A binder for this Roadblock/LAMTOR2 domain-containing protein from Archaeoglobales faces a mixed surface, where oily side chains on helices and strands lie among charged ones. Covering the oily groups can pay, but burying a charge without a partner is costly.

The target sequence is: MLSRIYQILSILDDPSLIFIGVFRIDGDPILVRCKDKIILLKIVDWLDGHIKASLDMIVAEELGEIGTKFKDLFVRLVPLSKTLVLVMIANEEMSLYKFEMDISSLRSALS

The starting binder, a nanobody of 116 residues, is: EVQLQASGGGLVQAGGSLRLSCAASRSISEFKAMGWYRQAPGKQRELVASITRGGSTDYPDSVKGRFAISRDNAENTVYLQMNSLKPEDTAVYYCNTELEDGEFFWGQGTQVTVSS

Here is the predicted structure of the unmutated complex.
């Protein structure tokens, strides 16, 4: 499991993503890449309050994922498994969707 | 592959002490830094102690003089000694490590509750 989490961050290592992380479904971070340490803590704190609500909406509305905003940043939350959520954040929304084949493969590998 | 296991939390009376432990699954000398963060309900996660590979430590004013971080490379463990505890120290405490610049791994939290 953890080796696949490291693979996620390696595959998704792209300068257009200002934040990428794998979180438990309860909101706790596991592995996070963000070079701005100040915004890192603000994002992690915000996600702690929002991951569960987003997952509940995904289930209630039969969605595969959810997109939202944090200030001026675009946020994409993608359930990877029953226990893990991928979070991607970028200045431009289209940057979040450059990795669809990779994300699909990760979901299959983690199921 | 890194795994961090935090332990030592619990209930303690104000003025008391606790020692938290964070055991790593690999050599802690490989990490750029290790640290302890805490989060009380409705508040931001905040740094309470950090220690670099070179041994430099950092603390916010709110815990300076009361909390001490240390590391034991032989046991692959980082400790947080918490003295003179106050009800305001009640929080979930998280161990984390900076693997490389900008890459952070977080352990699961341990609850510390300080009663008045």
């Amino acid at each position: 499991m953890l080796s696949r989490i490291y693979q996620i961050l390696s595959i998704l290592d792209d300068p257009s993503l200002i934040f990428i992380g794998v979180f438990r479904i309860d909101g706790d971070p596991i592995l996070v890449r963000c070079k701005d340490k100040i915004i890192l803590l603000k994002i992690v704190d915000w996600l702690d309050g929002h991951i569960k609500a987003s997952l509940d909406m995904i289930v209630a509305e039969e969605l595969g994922e959810i997109g939202t905003k944090f200030k001026d940043l675009f946020v994409r939350l993608v359930p990877l498994s029953k226990t893990l959520v991928l979070v991607m954040i970028a200045n431009e929304e289209m940057s979040l969707y450059k990795f669809e084949m990779d994300i699909s493969s990760l979901r299959s590998a983690l199921s | 592959e890194v795994q961090l296991q935090a332990s030592g939390g619990g209930l303690v009376q104000a003025g008391g002490s606790l020692r938290l432990s964070c055991a790593a699954s690999r050599s802690i000398s490989e990490f750029k830094a290790m640290g302890w963060y805490r989060q009380a309900p409705g508040k931001q996660r905040e740094l309470v102690a950090s220690i670099t590979r070179g041994g430099s430590t950092d603390y916010p004013d709110s815990v300076k003089g009361r909390f001490a971080i240390s590391r034991d490379n032989a046991e692959n463990t980082v400790y947080l000694q918490m003295n003179s505890l106050k009800p305001e120290d009640t929080a979930v405490y998280y161990c984390n490590t900076e693997l490389e610049d900008g890459e952070f791994f977080w352990g699961q939290g341990t609850q510390v509750t300080v009663s008045s």

Residues are numbered sequentially along each chain, without an antibody numbering scheme. All structures and outcomes here are computed, and none has been checked by experiment. The starting design has no reliably predicted position on the target. Each step modifies the best design so far, and replacements lie in the binder's third hypervariable loop, CDR3, unless stated otherwise.

Step 1 changes phenylalanine 104 to threonine, which is predicted to make the nanobody a poorer binder. A large aromatic ring gives way to a small polar group, but neither version docks convincingly, so contacts cannot explain the decline. The starting design stays.

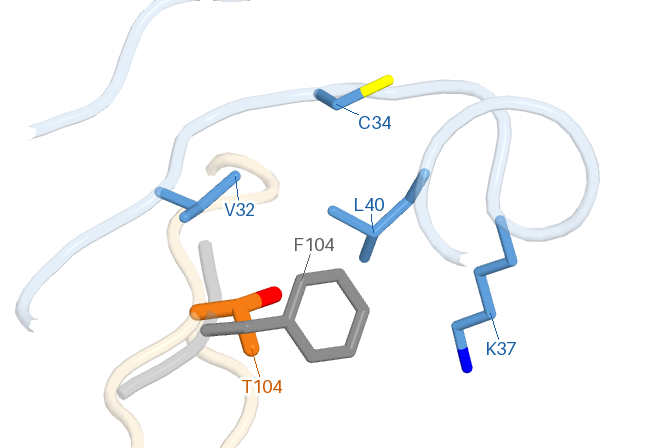
Phenylalanine 104 to threonine near target Val32, Cys34, Lys37 and Leu40, with the old side chain gray, the new one orange and target residues blue. Only one of the repeated predictions is pictured each time, with dashes for its possible hydrogen bonds; only those that persist from model to model count as bonds in the text.

Step 2 changes phenylalanine 104 to methionine, which seems to hurt predicted binding. Methionine keeps the position nonpolar while adding flexibility, yet the binder still finds no settled placement. The replacement is dropped.

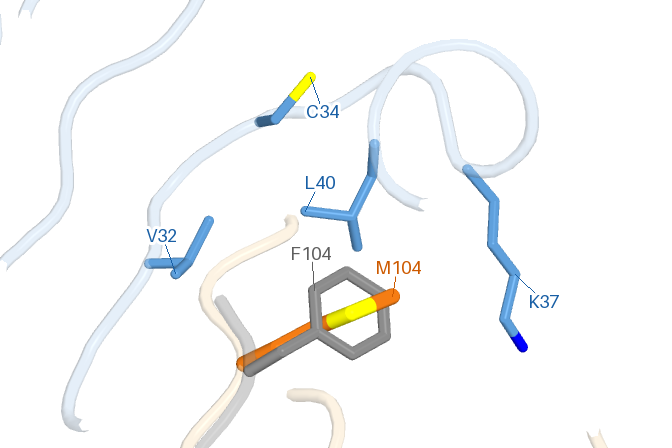
Phenylalanine 104 to methionine near target Val32, Cys34, Lys37 and Leu40.

Step 3 combines glutamate 98 to tyrosine, leucine 99 to isoleucine, phenylalanine 104 to leucine and phenylalanine 105 to tyrosine. Together they lower the predicted affinity. Removing a charge and reshaping the nonpolar side chains yields no dependable interface, and the set is discarded.

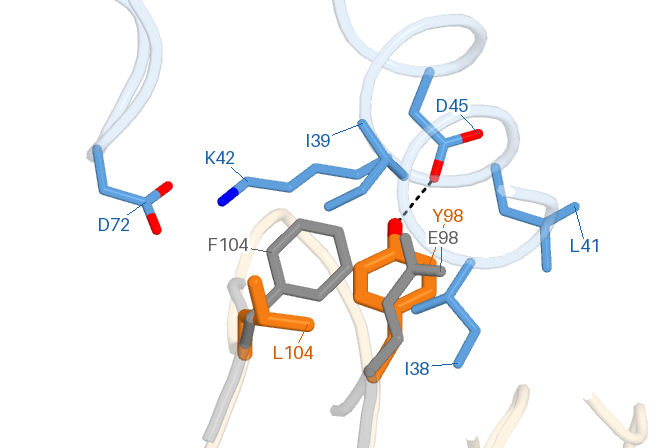
Phenylalanine 104 to leucine and glutamate 98 to tyrosine, with the old binder overlaid on the new pose, near target Ile38, Leu41, Lys42 and Asp45.

Step 4 pairs glycine 102 to glutamate with phenylalanine 104 to methionine, and this binder is expected to bind more weakly than the best design so far. The glutamate adds charge to an already acidic loop, though with the docking uncertain its role is unknown. Neither replacement is kept.

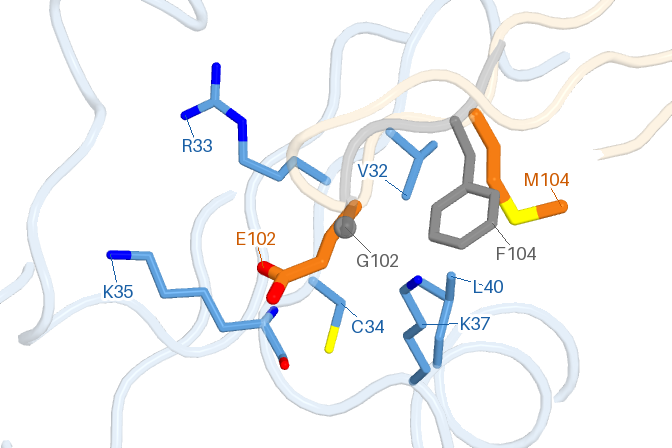
Glycine 102 to glutamate and phenylalanine 104 to methionine near target Arg33, Cys34, Lys35 and Lys37.

In step 5 the binder acquires phenylalanine 105 to tyrosine, and the modelled complex is less stable. The only addition is a hydroxyl group, but there is no trustworthy structure in which to judge its surroundings. Phe105 remains.

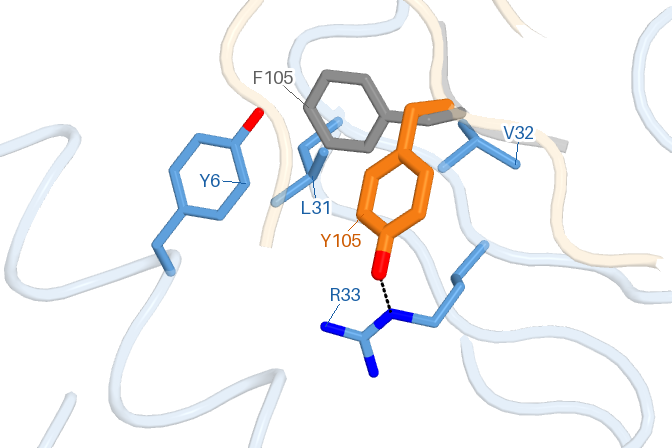
Phenylalanine 105 to tyrosine, with the old binder overlaid on the new pose, near target Tyr6, Leu31, Val32 and Arg33.

With leucine 99 to threonine in step 6, predicted binding appears diminished. The side chain becomes shorter and more polar, and the binder's placement stays unresolved. Leu99 is retained.

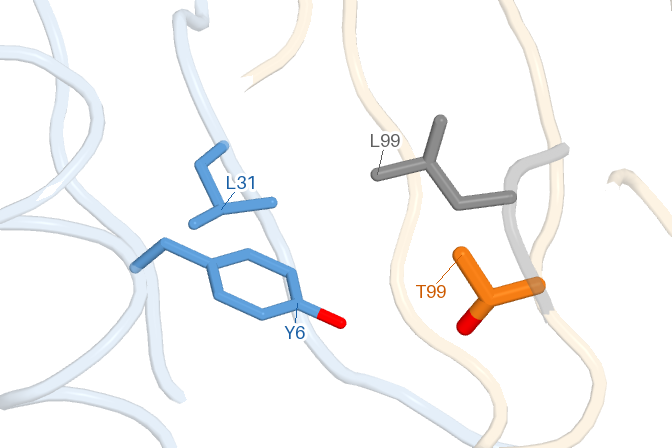
Leucine 99 to threonine near target Tyr6 and Leu31.

Step 7 changes glutamate 100 to aspartate, giving a poorer predicted binder than the best design so far. The negative charge moves one carbon closer to the backbone, with no reliable contacts to account for the result. Glu100 stays.

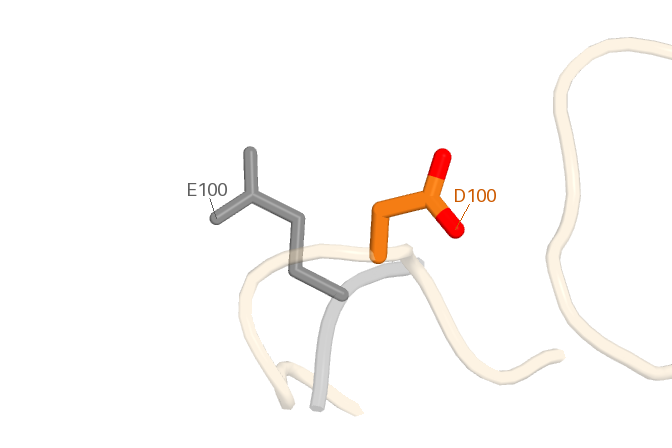
Glutamate 100 to aspartate, with the old binder overlaid on the new pose and no target residue close enough to draw.

Step 8 joins glutamate 98 to glutamine with phenylalanine 104 to leucine, a combination that seems to hurt in the model. Neutralizing the acid and trimming the nonpolar side chain leave the docking uncertain. Both are set aside.

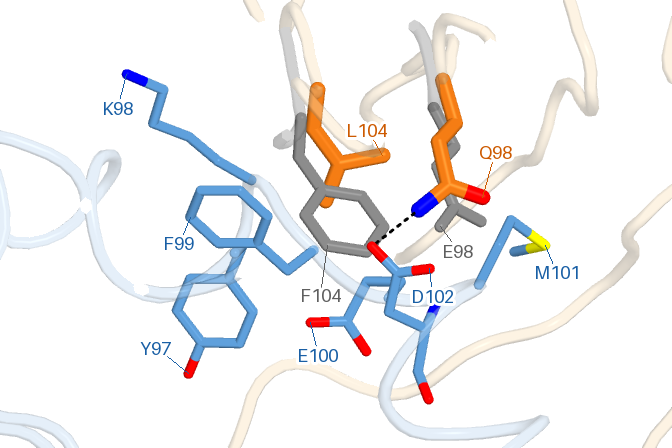
Glutamate 98 to glutamine and phenylalanine 104 to leucine, with the old binder overlaid on the new pose, near target Tyr97, Lys98, Phe99 and Met101.

Step 9 brings aspartate 101 to glycine, glycine 102 to aspartate, phenylalanine 104 to leucine and phenylalanine 105 to glycine, which lower the computed affinity. The loop shifts an acid by one place and loses both aromatic rings without arriving at a credible complex. None of this carries forward.

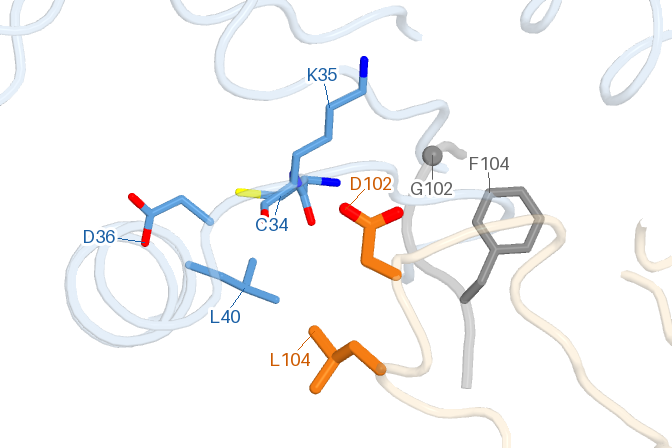
Phenylalanine 104 to leucine and glycine 102 to aspartate near target Cys34, Lys35, Asp36 and Leu40.

Step 10 tests glutamate 98 to proline with phenylalanine 104 to arginine, and the variant is predicted to bind more weakly. Proline restricts the backbone and arginine adds positive charge, but no clear binding position emerges to interpret. The starting design still stands.

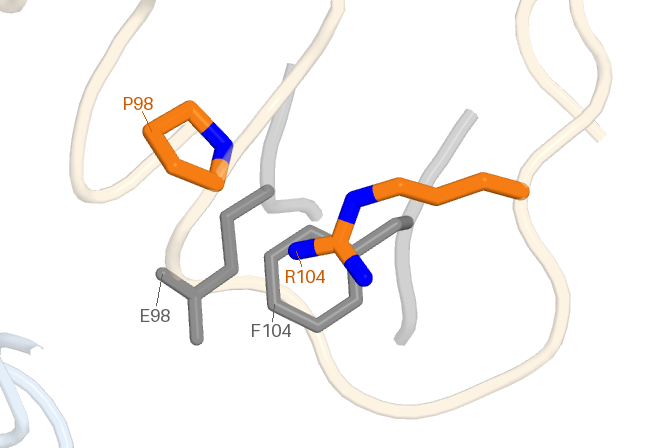
Glutamate 98 to proline and phenylalanine 104 to arginine, overlaid with the old binder on the new pose, with no target residue close enough to draw.

In step 11 the binder acquires glutamate 103 to phenylalanine, and the complex is predicted to be far more stable. A well-defined interface now appears. The new ring rests against the target's helical residues Tyr6, Leu9 and Ser10, against Ile20, and against Leu31, Val32 and Arg33 on a strand.

This patch between helix and strand is largely nonpolar. A glutamate would have to shed water to enter it, whereas an aromatic ring can cover it cheaply, so Phe103 probably serves as an anchor. As the only replacement, it earns the credit, and this becomes the best design so far.

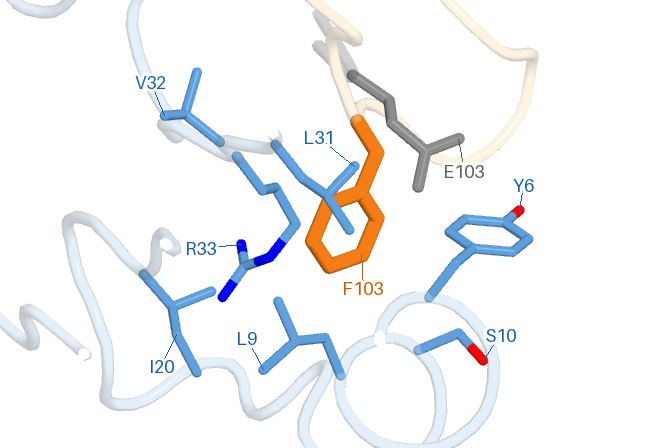
Glutamate 103 to phenylalanine among target Tyr6, Leu9, Ser10, Ile20, Leu31, Val32 and Arg33.

With glycine 102 to tyrosine and phenylalanine 104 to threonine in step 12, predicted binding appears enhanced. Gly102 only grazed the target's Val32 and Arg33, whereas Tyr102 lies against Lys35 and forms a backbone hydrogen bond with Cys34. Thr104 gives up the old ring's contacts with target Lys37 and Leu40 but preserves the backbone hydrogen bond to Val32. Elsewhere, binder Arg45 loses its packing on Pro29, and binder Phe103 no longer leans on Ile20 or Val32.

The loop pairs with the target's strand through its main chain, and extending that pairing may outweigh the lost packing. Threonine suits an extended backbone, although it lowered predicted binding in step 1, before the anchor existed. The two contributions cannot be separated here, and both replacements carry forward.

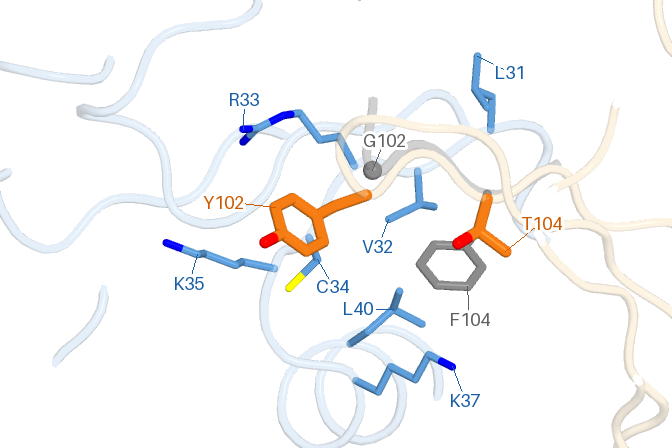
Glycine 102 to tyrosine and phenylalanine 104 to threonine beside target Val32, Arg33, Cys34, Lys35, Lys37 and Leu40.

Step 13 changes phenylalanine 105 to serine, which is predicted to make a much poorer binder than the best design so far. Phe105 covered the target's Tyr6 and Leu31, while serine offers only a hydrogen bond to the backbone of Ile30. The bond between binder Tyr102 and target Cys34 also disappears, as does binder Gln108's contact with Arg24. A small polar group apparently cannot replace the nonpolar cover, and the loosening seems to spread along the loop. Phe105 is retained.

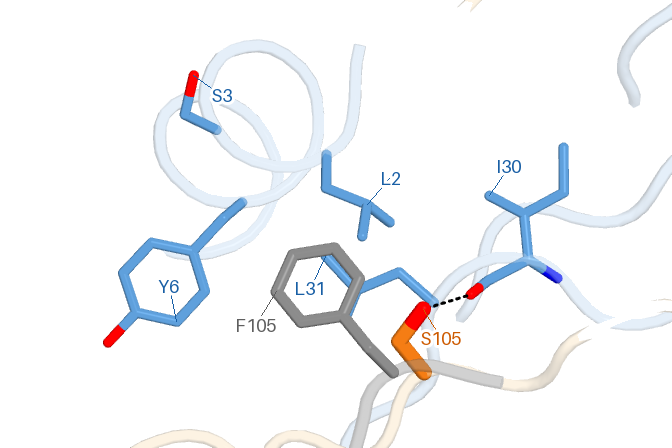
Phenylalanine 105 to serine near target Leu2, Ser3, Tyr6, Ile30 and Leu31.

Step 14 combines glutamate 98 to arginine, leucine 99 to proline, tyrosine 102 to arginine and phenylalanine 103 to asparagine, which seem to hurt predicted binding severely. The model can no longer place the binder with confidence. Previously, Glu98 formed a salt bridge with target Lys37, Leu99 touched Tyr6, Tyr102 met Cys34 and Lys35, and Phe103 sat on Tyr6, Leu9, Leu31 and Arg33.

Making the anchor polar is a plausible cause, but the arginines may also be repelled by the target's lysines, and proline may distort the loop. No single replacement can be blamed, and all are discarded.

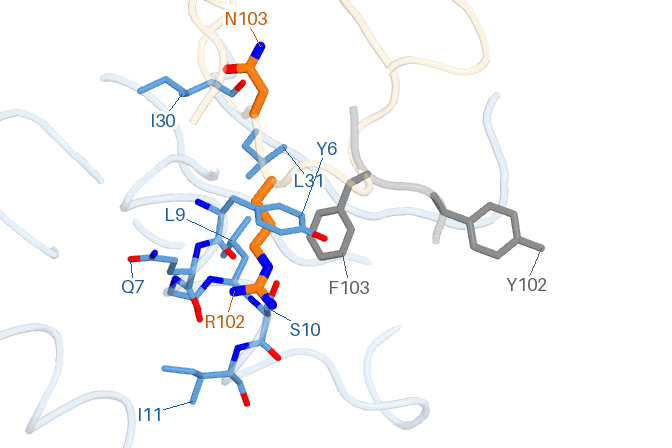
Phenylalanine 103 to asparagine and tyrosine 102 to arginine, laid onto the earlier design's pose, near target Tyr6, Leu9, Ser10 and Leu31.

Step 15 brings aspartate 101 to leucine, tyrosine 102 to methionine, phenylalanine 103 to leucine and phenylalanine 105 to valine, which sharply lower the predicted affinity. Again the docking becomes uncertain. Asp101 only brushed target Arg33, but the other three positions held substantial contacts through the stretch from Leu31 to Lys35 and along the helix. Every new side chain is nonpolar, which suggests that oiliness alone is insufficient and that size and shape matter too. The design from step 12 stays.

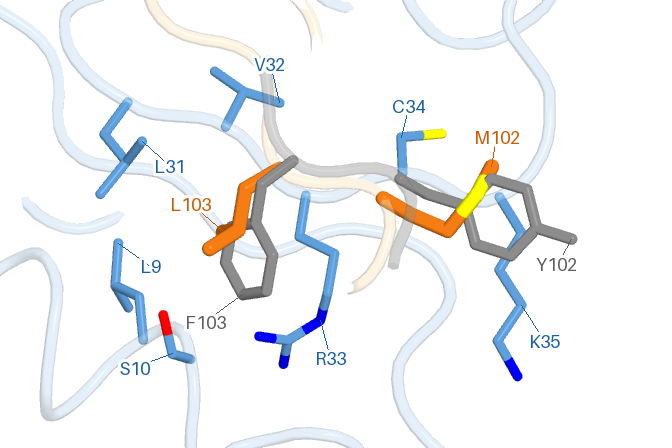
Phenylalanine 103 to leucine and tyrosine 102 to methionine near target Leu9, Leu31, Arg33, Cys34 and Lys35.

Step 16 combines alanine 33 to serine in CDR1 with leucine 99 to asparagine, phenylalanine 103 to tyrosine and phenylalanine 105 to leucine. This binder is predicted to bind more strongly than the best design so far. Tyr103 keeps the ring's contacts with target Tyr6, Leu9, Leu31 and Arg33 and adds a hydrogen bond to Asp13, in a loop just past the helix. Leu105 still covers Leu31 and trades Tyr6 for Leu2, while binder Tyr102 gains packing on Arg33.

Asn99 has only a glancing contact with Tyr6, where leucine packed, and binder position 33 has no lasting contact before or after. The hydroxyl's new partner is an appealing explanation, but no variant isolates it. All four replacements are kept.

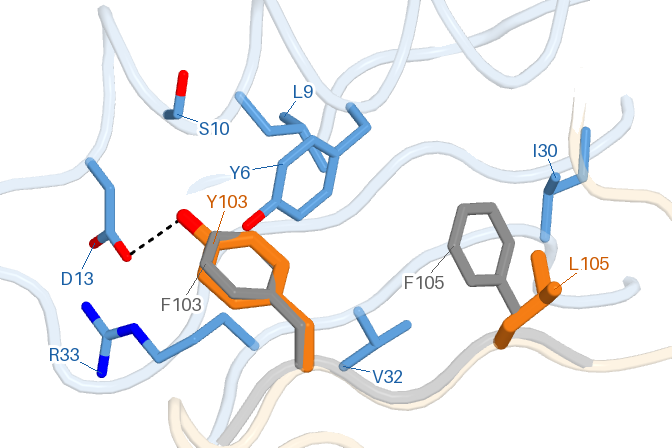
Phenylalanine 103 to tyrosine and phenylalanine 105 to leucine near target Tyr6, Leu9, Asp13, Ile30 and Arg33.

The design from step 16 is the best overall, with a confidently modelled interface and far better predicted binding than the start. It carries Ser33, Asn99, Tyr102, Tyr103, Thr104 and Leu105.

Its sequence is: EVQLQASGGGLVQAGGSLRLSCAASRSISEFKSMGWYRQAPGKQRELVASITRGGSTDYPDSVKGRFAISRDNAENTVYLQMNSLKPEDTAVYYCNTENEDYYTLWGQGTQVTVSS

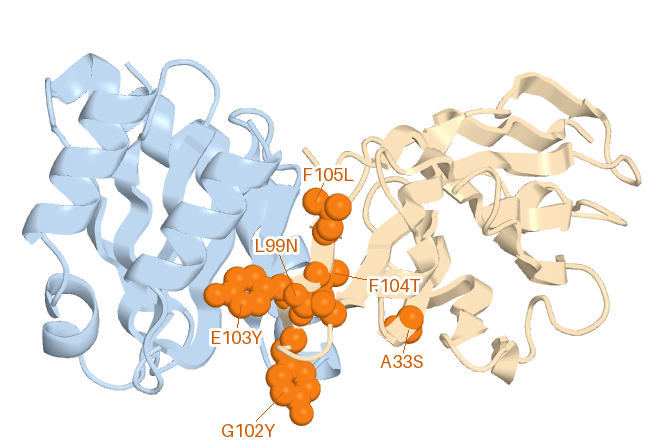
The whole final complex, with the target pale blue, the binder pale orange and side chains that differ from the start shown as orange spheres.

The predictions favor, above all, an aromatic ring at binder position 103, set against target Tyr6, Leu9, Leu31 and Arg33; tyrosine there can also reach Asp13. They favor a sizeable nonpolar side chain at 105, phenylalanine or leucine, over Leu31. Around these, the main chain at binder positions 102, 104 and 106 bonds to target Cys34, Val32 and Ile30, with tyrosine suiting 102 and threonine sufficing at 104.

In the final model, binder Glu98 and Arg45 form salt bridges with target Lys37 and Asp28, and the framework's Tyr37, Gln44 and Trp106 cover Leu41, though none of these roles is tested alone in a docked design. The predictions argue against leaving glutamate at 103, putting a small polar residue at 105, or exchanging the loop's aromatic rings wholesale for aliphatic side chains.